# Side-chain swaps in a minibinder for a bacterial protein

The starting design is a 75-residue minibinder that sets one strand and one helix against its target, a bacterial thiamine-binding protein domain-containing protein. All structures and binding outcomes here are computed predictions, with no affinity measurements behind them.

Target sequence: MKVHEFTLILTADPNEEEADRLYSIIDDGTIATIGGVPQIHFHREASSLEEAIGSALENVKIAGFDAIRVEIEPQLLVHKTQAFQTEQPL

Starting design: LKMNVEISPEDGTAIVEGSDEDAPLTLEIYGDPEFLKELKEEGNLKEVIEFAKRIFAYFSGNPNAEVEVEKVKLQ

Co-folded model of the target and the binder:
Amino acid sequence: MKVHEFTLILTADPNEEEADRLYSIIDDGTIATIGGVPQIHFHREASSLEEAIGSALENVKIAGFDAIRVEIEPQLLVHKTQAFQTEQPL
Amino acid sequence: LKMNVEISPEDGTAIVEGSDEDAPLTLEIYGDPEFLKELKEEGNLKEVIEFAKRIFAYFSGNPNAEVEVEKVKLQ
């Protein structure tokens, strides 16, 4: 299994009680509001990035929130698909 | 399930949007223009699409759901 890093953007900013509920369901995420954007940053251990994101989306729904967007850094995709693509000099 | 793919090196994003009521999720992939240009190449684009299909299937509650690409916009 590998640790996957990604961010879920929520439709609403959780209050203190709602944040506690989120933390009771997700133990590998950090809730933050950055620039007025409520989000959860995950470091999730799973066999695939797809499984990590899918389970995180389900966790957020169970906690009573909706995710509208998933943000992924290109390094994660690049590592999966392209040893030869990252070897090119700039 | 249906999704639309848009890759915009100028905007530094590749966007995959669900076009179904059951998949109202947007997947945004950030990158510099060179990475996003490479993502438009046939083999890389296919891998991104297959990855996105699995995410939308997971989101729909059925990881075996078939997801169709409705539109692809390459800028």
């Amino acid at each position: 299994m590998k640790v996957h890093e990604f961010t879920l953007i929520l439709t609403a900013d959780p209050n203190e009680e709602e944040a506690d509920r989120l933390y009771s369901i997700i133990d590998d995420g950090t809730i933050a509001t950055i620039g007025g954007v409520p989000q959860i940053h995950f470091h999730r251990e799973a066999s695939s990035l797809e499984e990590a994101i899918g389970s995180a989306l389900e966790n957020v729904k169970i906690a009573g929130f909706d995710a509208i967007r998933v943000e992924i850094e290109p390094q994660l995709l690049v590592h999966k698909t392209q040893a030869f693509q990252t070897e090119q000099p700039l | 399930l249906k999704m639309n793919v848009e890759i915009s090196p100028e905007d530094g994003t590749a966007i995959v949007e669900g076009s179904d009521e059951d998949a109202p999720l947007t997947l945004e992939i950030y990158g510099d223009p060179e990475f996003l240009k490479e993502l438009k190449e046939e083999g890389n684009l296919k891998e991104v699409i297959e990855f996105a299909k699995r995410i939308f299937a997971y989101f729909s509650g059925n990881p075996n759901a078939e997801v169709e690409v409705e539109k692809v916009k390459l800028q």

The binder's third strand, Leu25 to Tyr30, pairs through backbone hydrogen bonds with the target strand running from Ile68 to Ile72. Its second helix lies along a target helix, meeting Glu50, Ile53, Gly54 and Leu57 there. Each step alters the current lead, the best binder so far.

## Step 1: Glu47 and Phe51

Problem: Binder Glu47 rests on target Thr81, and binder Phe51 on target Leu49, Glu50, Ile72 and Leu77. What happens with tyrosine in place of Glu47 and lysine in place of Phe51?

Solution: The pair comes out ahead in the prediction and becomes the current lead. The binder shifts, with Lys51 forming a salt bridge to target Glu50 and Tyr47 grazing target Lys80. Charge pairing may help, but neither swap is tested alone.

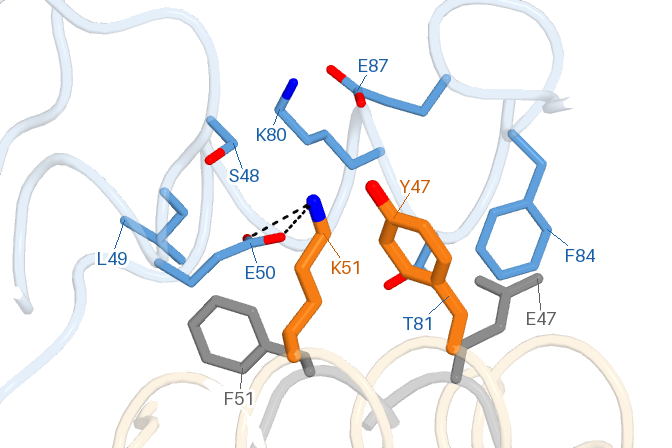
Lysine in place of Phe51 and tyrosine in place of Glu47, with old side chains gray, new ones orange, and target residues, including Glu50, Lys80 and Thr81, blue. Throughout, dashed lines are the polar contacts of just the one model drawn; some don't hold up in repeat predictions, and the text doesn't count them.

## Step 2: Gly31

Problem: Gly31, in a binder loop, just brushes target Pro74. How does isoleucine in place of Gly31 fare?

Solution: The variant is expected to be a far weaker binder and is dropped. It has no reliable placement on the target. Perhaps the loop needs glycine's small size or backbone freedom.

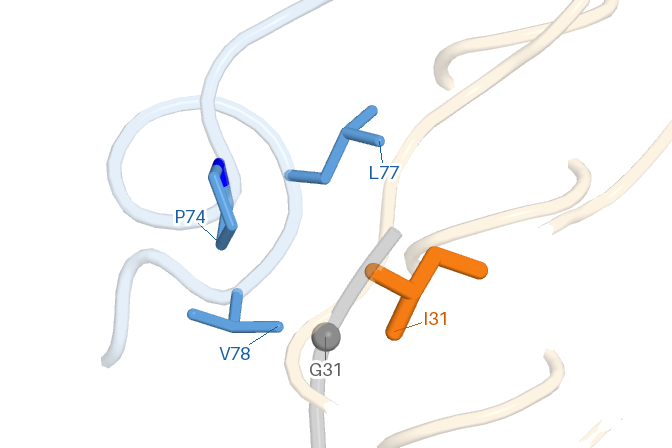
Isoleucine in place of Gly31, with target Pro74, Leu77 and Val78.

## Step 3: Val48

Problem: Binder Val48 has no consistent target contact at this stage. What does leucine in place of Val48 do?

Solution: Predicted binding is about the same, so valine stays. Leucine finds no steady partner either, which may explain why its extra carbon matters little.

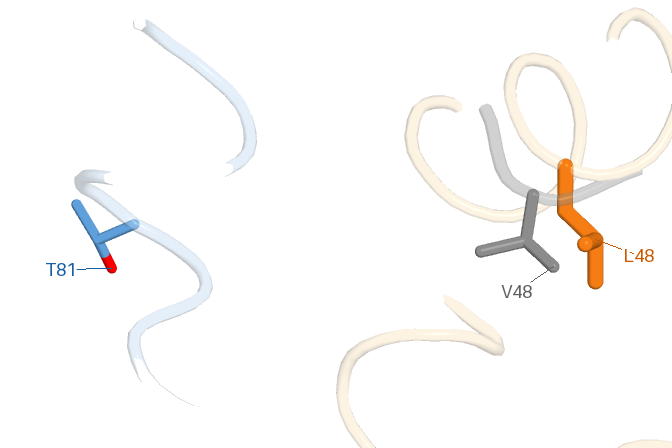
Leucine in place of Val48, with target Thr81.

## Step 4: Phe35 and Arg54

Problem: Phe35, in the binder's first helix, touches target Pro74, Leu77 and Val78, while binder Arg54 forms a salt bridge with target Glu50. What follows from tryptophan in place of Phe35 and tyrosine in place of Arg54?

Solution: The combination is computed to be highly unfavorable and is set aside. No trustworthy bound arrangement emerges. The bulkier ring, the lost positive charge or both could be responsible.

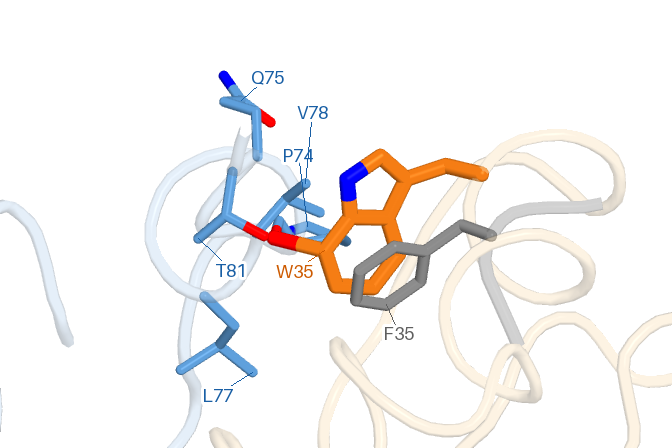
Tryptophan in place of Phe35, with target Pro74, Leu77 and Val78.

## Step 5: Ile55

Problem: Binder Ile55 nestles against Glu50 and Ile53 of the target helix. What is the effect of histidine in place of Ile55?

Solution: The modelled interface deteriorates sharply, and isoleucine remains. The binder's position becomes uncertain, plausibly because a flat, polar ring substitutes poorly for a branched hydrocarbon between two helices.

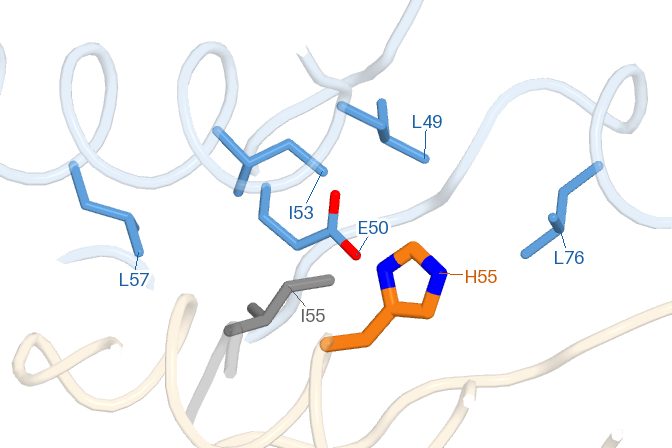
Histidine in place of Ile55, with target Glu50, Ile53 and Leu57.

## Step 6: Tyr58

Problem: Binder Tyr58 lies over Gly54 in the target helix. How does arginine in place of Tyr58 compare?

Solution: This design is predicted to bind more tightly and takes over as the current lead. Arg58 still covers target Gly54, leans on target Glu58, and forms salt bridges with target Glu51 and Glu58. A long, positive side chain seems well suited to the acids flanking that glycine.

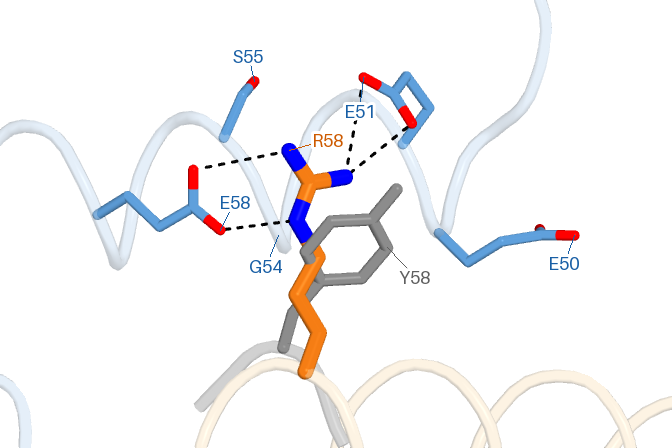
Arginine in place of Tyr58, with target Glu51, Gly54 and Glu58.

## Step 7: Phe35

Problem: In the current lead, Phe35 sits against target Pro74. What comes of tyrosine in place of Phe35?

Solution: The two designs are roughly level in the prediction, and phenylalanine is retained. Tyr35 only skims target Leu77, which suggests that close packing on target Pro74 is not essential.

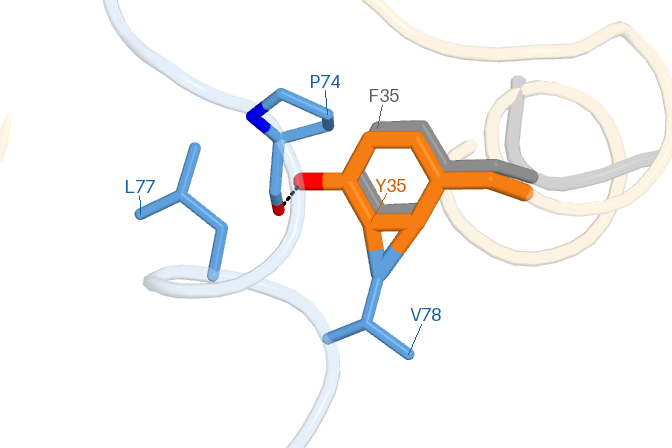
Tyrosine in place of Phe35, with target Pro74, Leu77 and Val78.

## Step 8: Ala23

Problem: Ala23, in the loop before the binder's pairing strand, makes no lasting contact with the target. What happens with arginine in place of Ala23?

Solution: The variant comes out far ahead in the prediction and is carried forward. Arg23 lies against target Lys61 and Asp66 and forms a salt bridge with the aspartate, while binder Leu25 loses touch with target Val70. The added anchor apparently outweighs any repulsion from the nearby lysine.

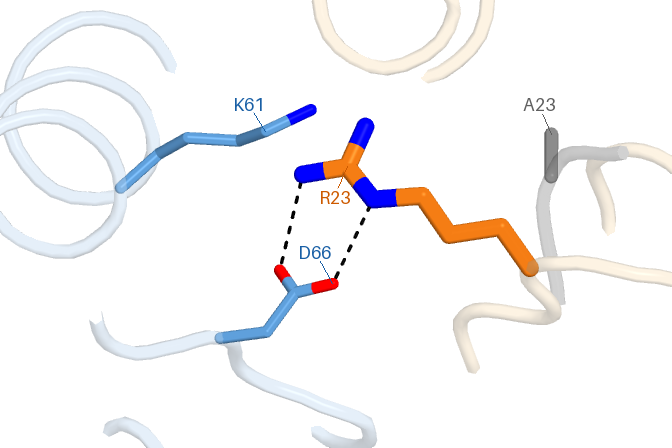
Arginine in place of Ala23, with target Lys61 and Asp66 and the old binder laid onto the new pose.

## Step 9: Phe59

Problem: Phe59, on the binder's second helix, presses on target Leu57. How does the design respond to methionine in place of Phe59?

Solution: It is predicted to bind much more weakly, so the current lead stands. Met59 reaches target Leu57 and Val70, but the binder moves. Although its strand gains some packing, binder Arg23, Leu25 and Arg58 lose theirs on target Lys61, Leu57 and Glu58, respectively. The rigid ring may help hold the binder in position.

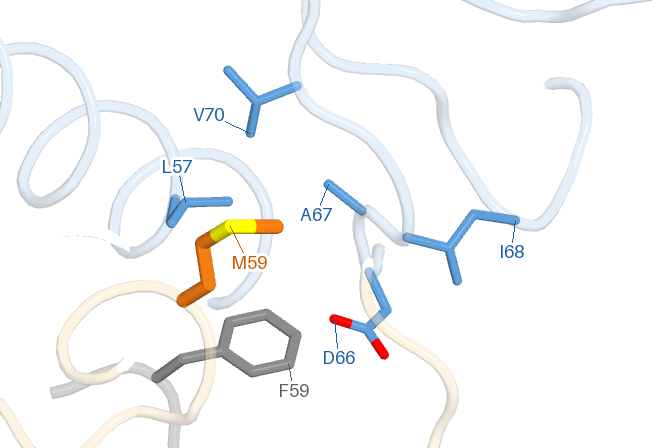
Methionine in place of Phe59, with target Leu57, Ile68 and Val70.

## Step 10: Leu25 and Ile29

Problem: Binder Leu25 contacts target Leu57, Ile68 and Arg69, and binder Ile29 contacts target Ile72 and Phe84. What do phenylalanine in place of Leu25 and methionine in place of Ile29 bring?

Solution: The pair falls far behind in the prediction and is not kept. In a shifted complex, Phe25 meets target Val70 and Met29 retains only target Ile72. Binder Tyr30 loses its hydrogen bonds to target Glu71 and Ile72. The new shapes may disturb strand pairing, though each swap's share is unknown.

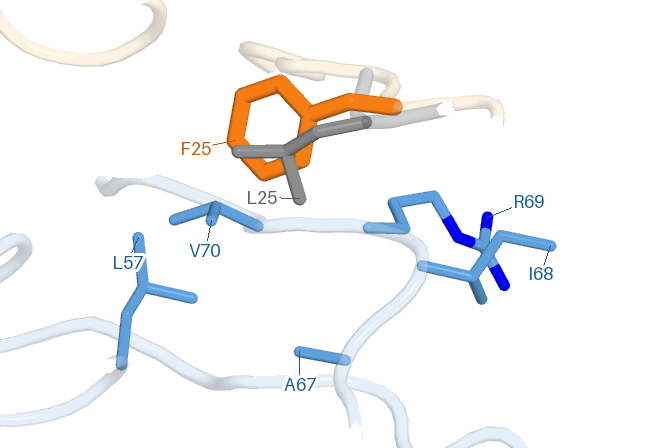
Phenylalanine in place of Leu25, with target Leu57, Ile68, Arg69 and Val70.

## Step 11: Leu25 and Leu27

Problem: Binder Leu25 touches target Leu57, Ile68 and Arg69, while binder Leu27 touches target Val70. What about isoleucine in place of both Leu25 and Leu27?

Solution: A much weaker binder is expected, and both leucines stay. Ile27 keeps target Val70, but Ile25 hardly reaches target Ile68. The binder settles differently, and its Arg58 loses the salt bridge to target Glu51. Since leucine and isoleucine are isomers, branching at one or both positions probably matters.

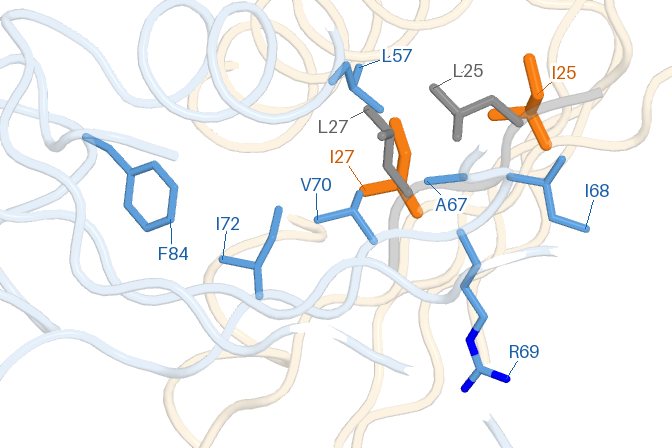
Isoleucine in place of Leu25 and Leu27, with target Leu57, Ile68 and Val70.

## Step 12: Pro24

Problem: Binder loop residue Pro24 makes glancing contact with target Ala67 and Ile68. How does methionine in place of Pro24 fare?

Solution: The swap is computed to be unfavorable and is discarded. Met24 touches the same residues just as lightly. Binder Leu25 gains packing, but binder Arg23 and Arg58 no longer rest on target Lys61 and Glu58. Proline's stiffness may help position the loop.

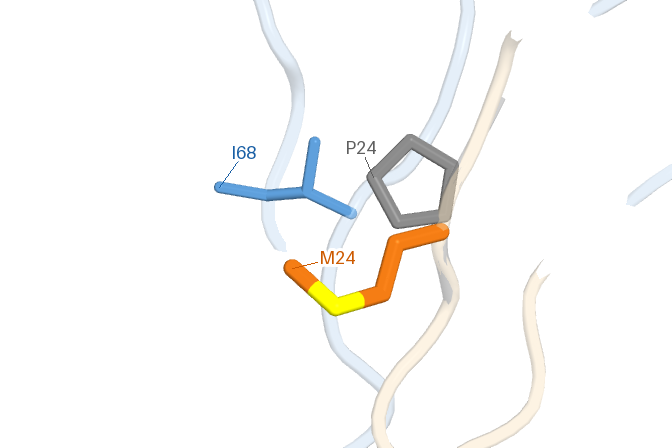
Methionine in place of Pro24, with target Ile68.

## Step 13: Arg23

Problem: Binder Arg23 lies against target Lys61 and pairs with target Asp66. What results from tyrosine in place of Arg23?

Solution: The modelled interface deteriorates, so arginine remains. Tyr23 finds no steady hold on the target, and the binder shifts. Losing the salt bridge is the likely cost.

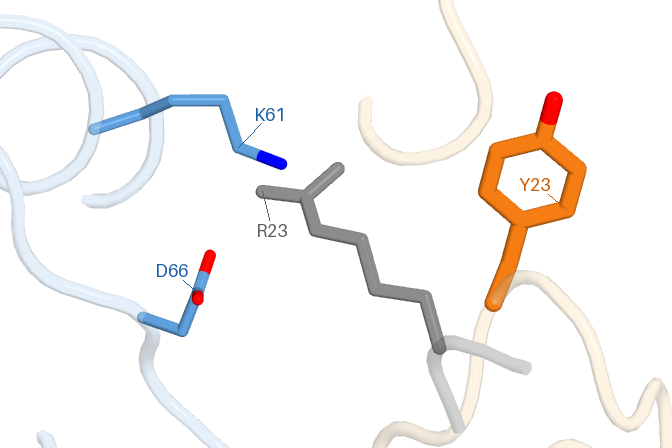
Tyrosine in place of Arg23, with target Lys61 and Asp66.

## Step 14: Pro24 and Leu25

Problem: Binder Pro24 grazes target Ala67 and Ile68, and binder Leu25 fits against target Leu57, Ile68 and Arg69. What happens with tryptophan in place of Pro24 and aspartate in place of Leu25?

Solution: The variant is predicted to bind far more weakly and is dropped. No dependable complex is available to inspect. A charge beside hydrophobic target residues could be costly, as could a bulky replacement for proline.

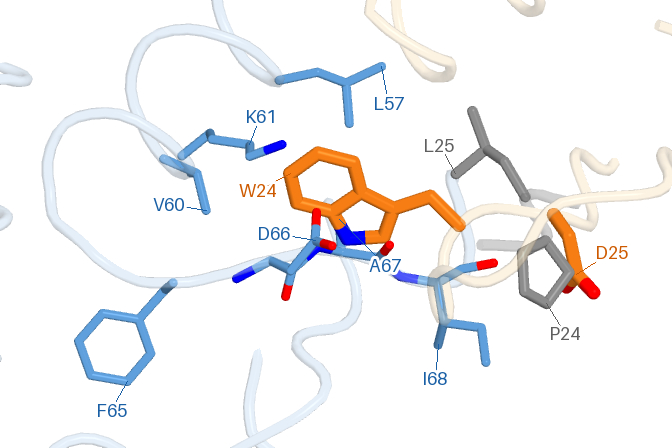
Aspartate in place of Leu25 and tryptophan in place of Pro24, laid onto the earlier design's pose, with target Leu57, Ala67 and Ile68.

## Step 15: Leu25 and Arg58

Problem: Binder Leu25 meets target Leu57, Ile68 and Arg69, and binder Arg58 bridges target Glu51 and Glu58. How do glycine in place of Leu25 and tyrosine in place of Arg58 compare?

Solution: They come out far behind in the prediction, leaving the current lead unchanged. The binder cannot be placed with confidence. Tyrosine already trailed arginine in step 6, and glycine probably adds to the loss by removing a packing side chain.

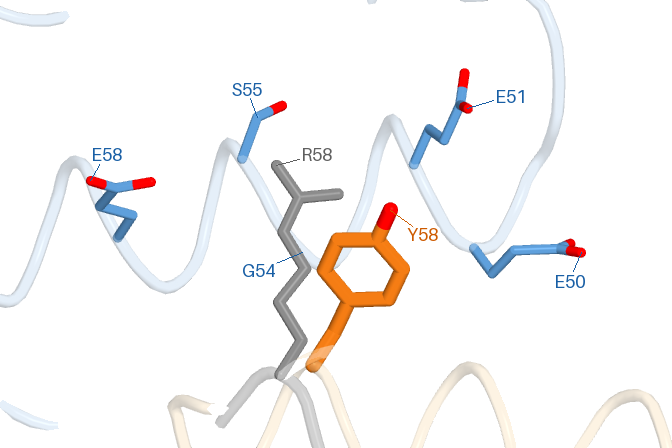
Tyrosine in place of Arg58, with target Glu51, Gly54 and Glu58.

## Step 16: Arg23

Problem: Binder Arg23 reaches both the negative Asp66 and the positive Lys61 of the target. What does asparagine in place of Arg23 do?

Solution: This version is expected to be a weaker binder and is not adopted. Asn23 only brushes target Lys61, although binder Leu25 regains target Val70. Like alanine and tyrosine, asparagine offers target Asp66 no opposite charge, which may explain why all three trail arginine.

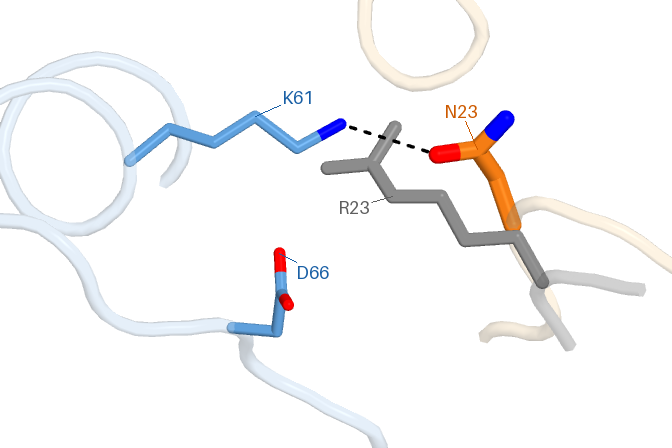
Asparagine in place of Arg23, with target Lys61 and Asp66.

## What does this target want from a binder?

The best design overall comes from step 8 and is predicted to bind far more tightly than the start. It carries Arg23, Tyr47, Lys51 and Arg58, and its interface is modelled with confidence.

Final design: LKMNVEISPEDGTAIVEGSDEDRPLTLEIYGDPEFLKELKEEGNLKYVIEKAKRIFARFSGNPNAEVEVEKVKLQ

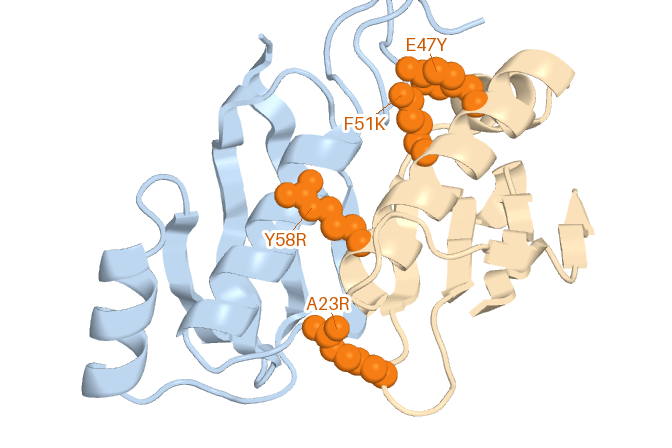
The whole final complex, with the target pale blue, the binder pale orange, and side chains that differ from the start as orange spheres.

The predictions favor a paired strand, with binder Thr26, Glu28 and Tyr30 making backbone hydrogen bonds along target Ile68, Val70 and Ile72. Around it they favor hydrophobic side chains of particular shapes: binder Ile55 against target Ile53, and binder Phe59 and Leu25 against target Leu57. Binder Leu27 and Ile29 extend this packing, though they and Leu25 are tested only in paired swaps.

They also favor long, positive side chains facing the target's acids, notably binder Arg23 at target Asp66 and binder Arg58 between target Glu51 and Glu58. Binder Lys51 at target Glu50 fits the pattern, but its effect cannot be separated from that of binder Tyr47.

Modest changes at binder positions 35 and 48 appear tolerated. The predictions argue against neutral residues at 23 or 58, a polar ring at 55, a flexible chain at 59, reshaping the strand's hydrophobic side chains, and bulkier replacements for the binder's loop residues Pro24 and Gly31.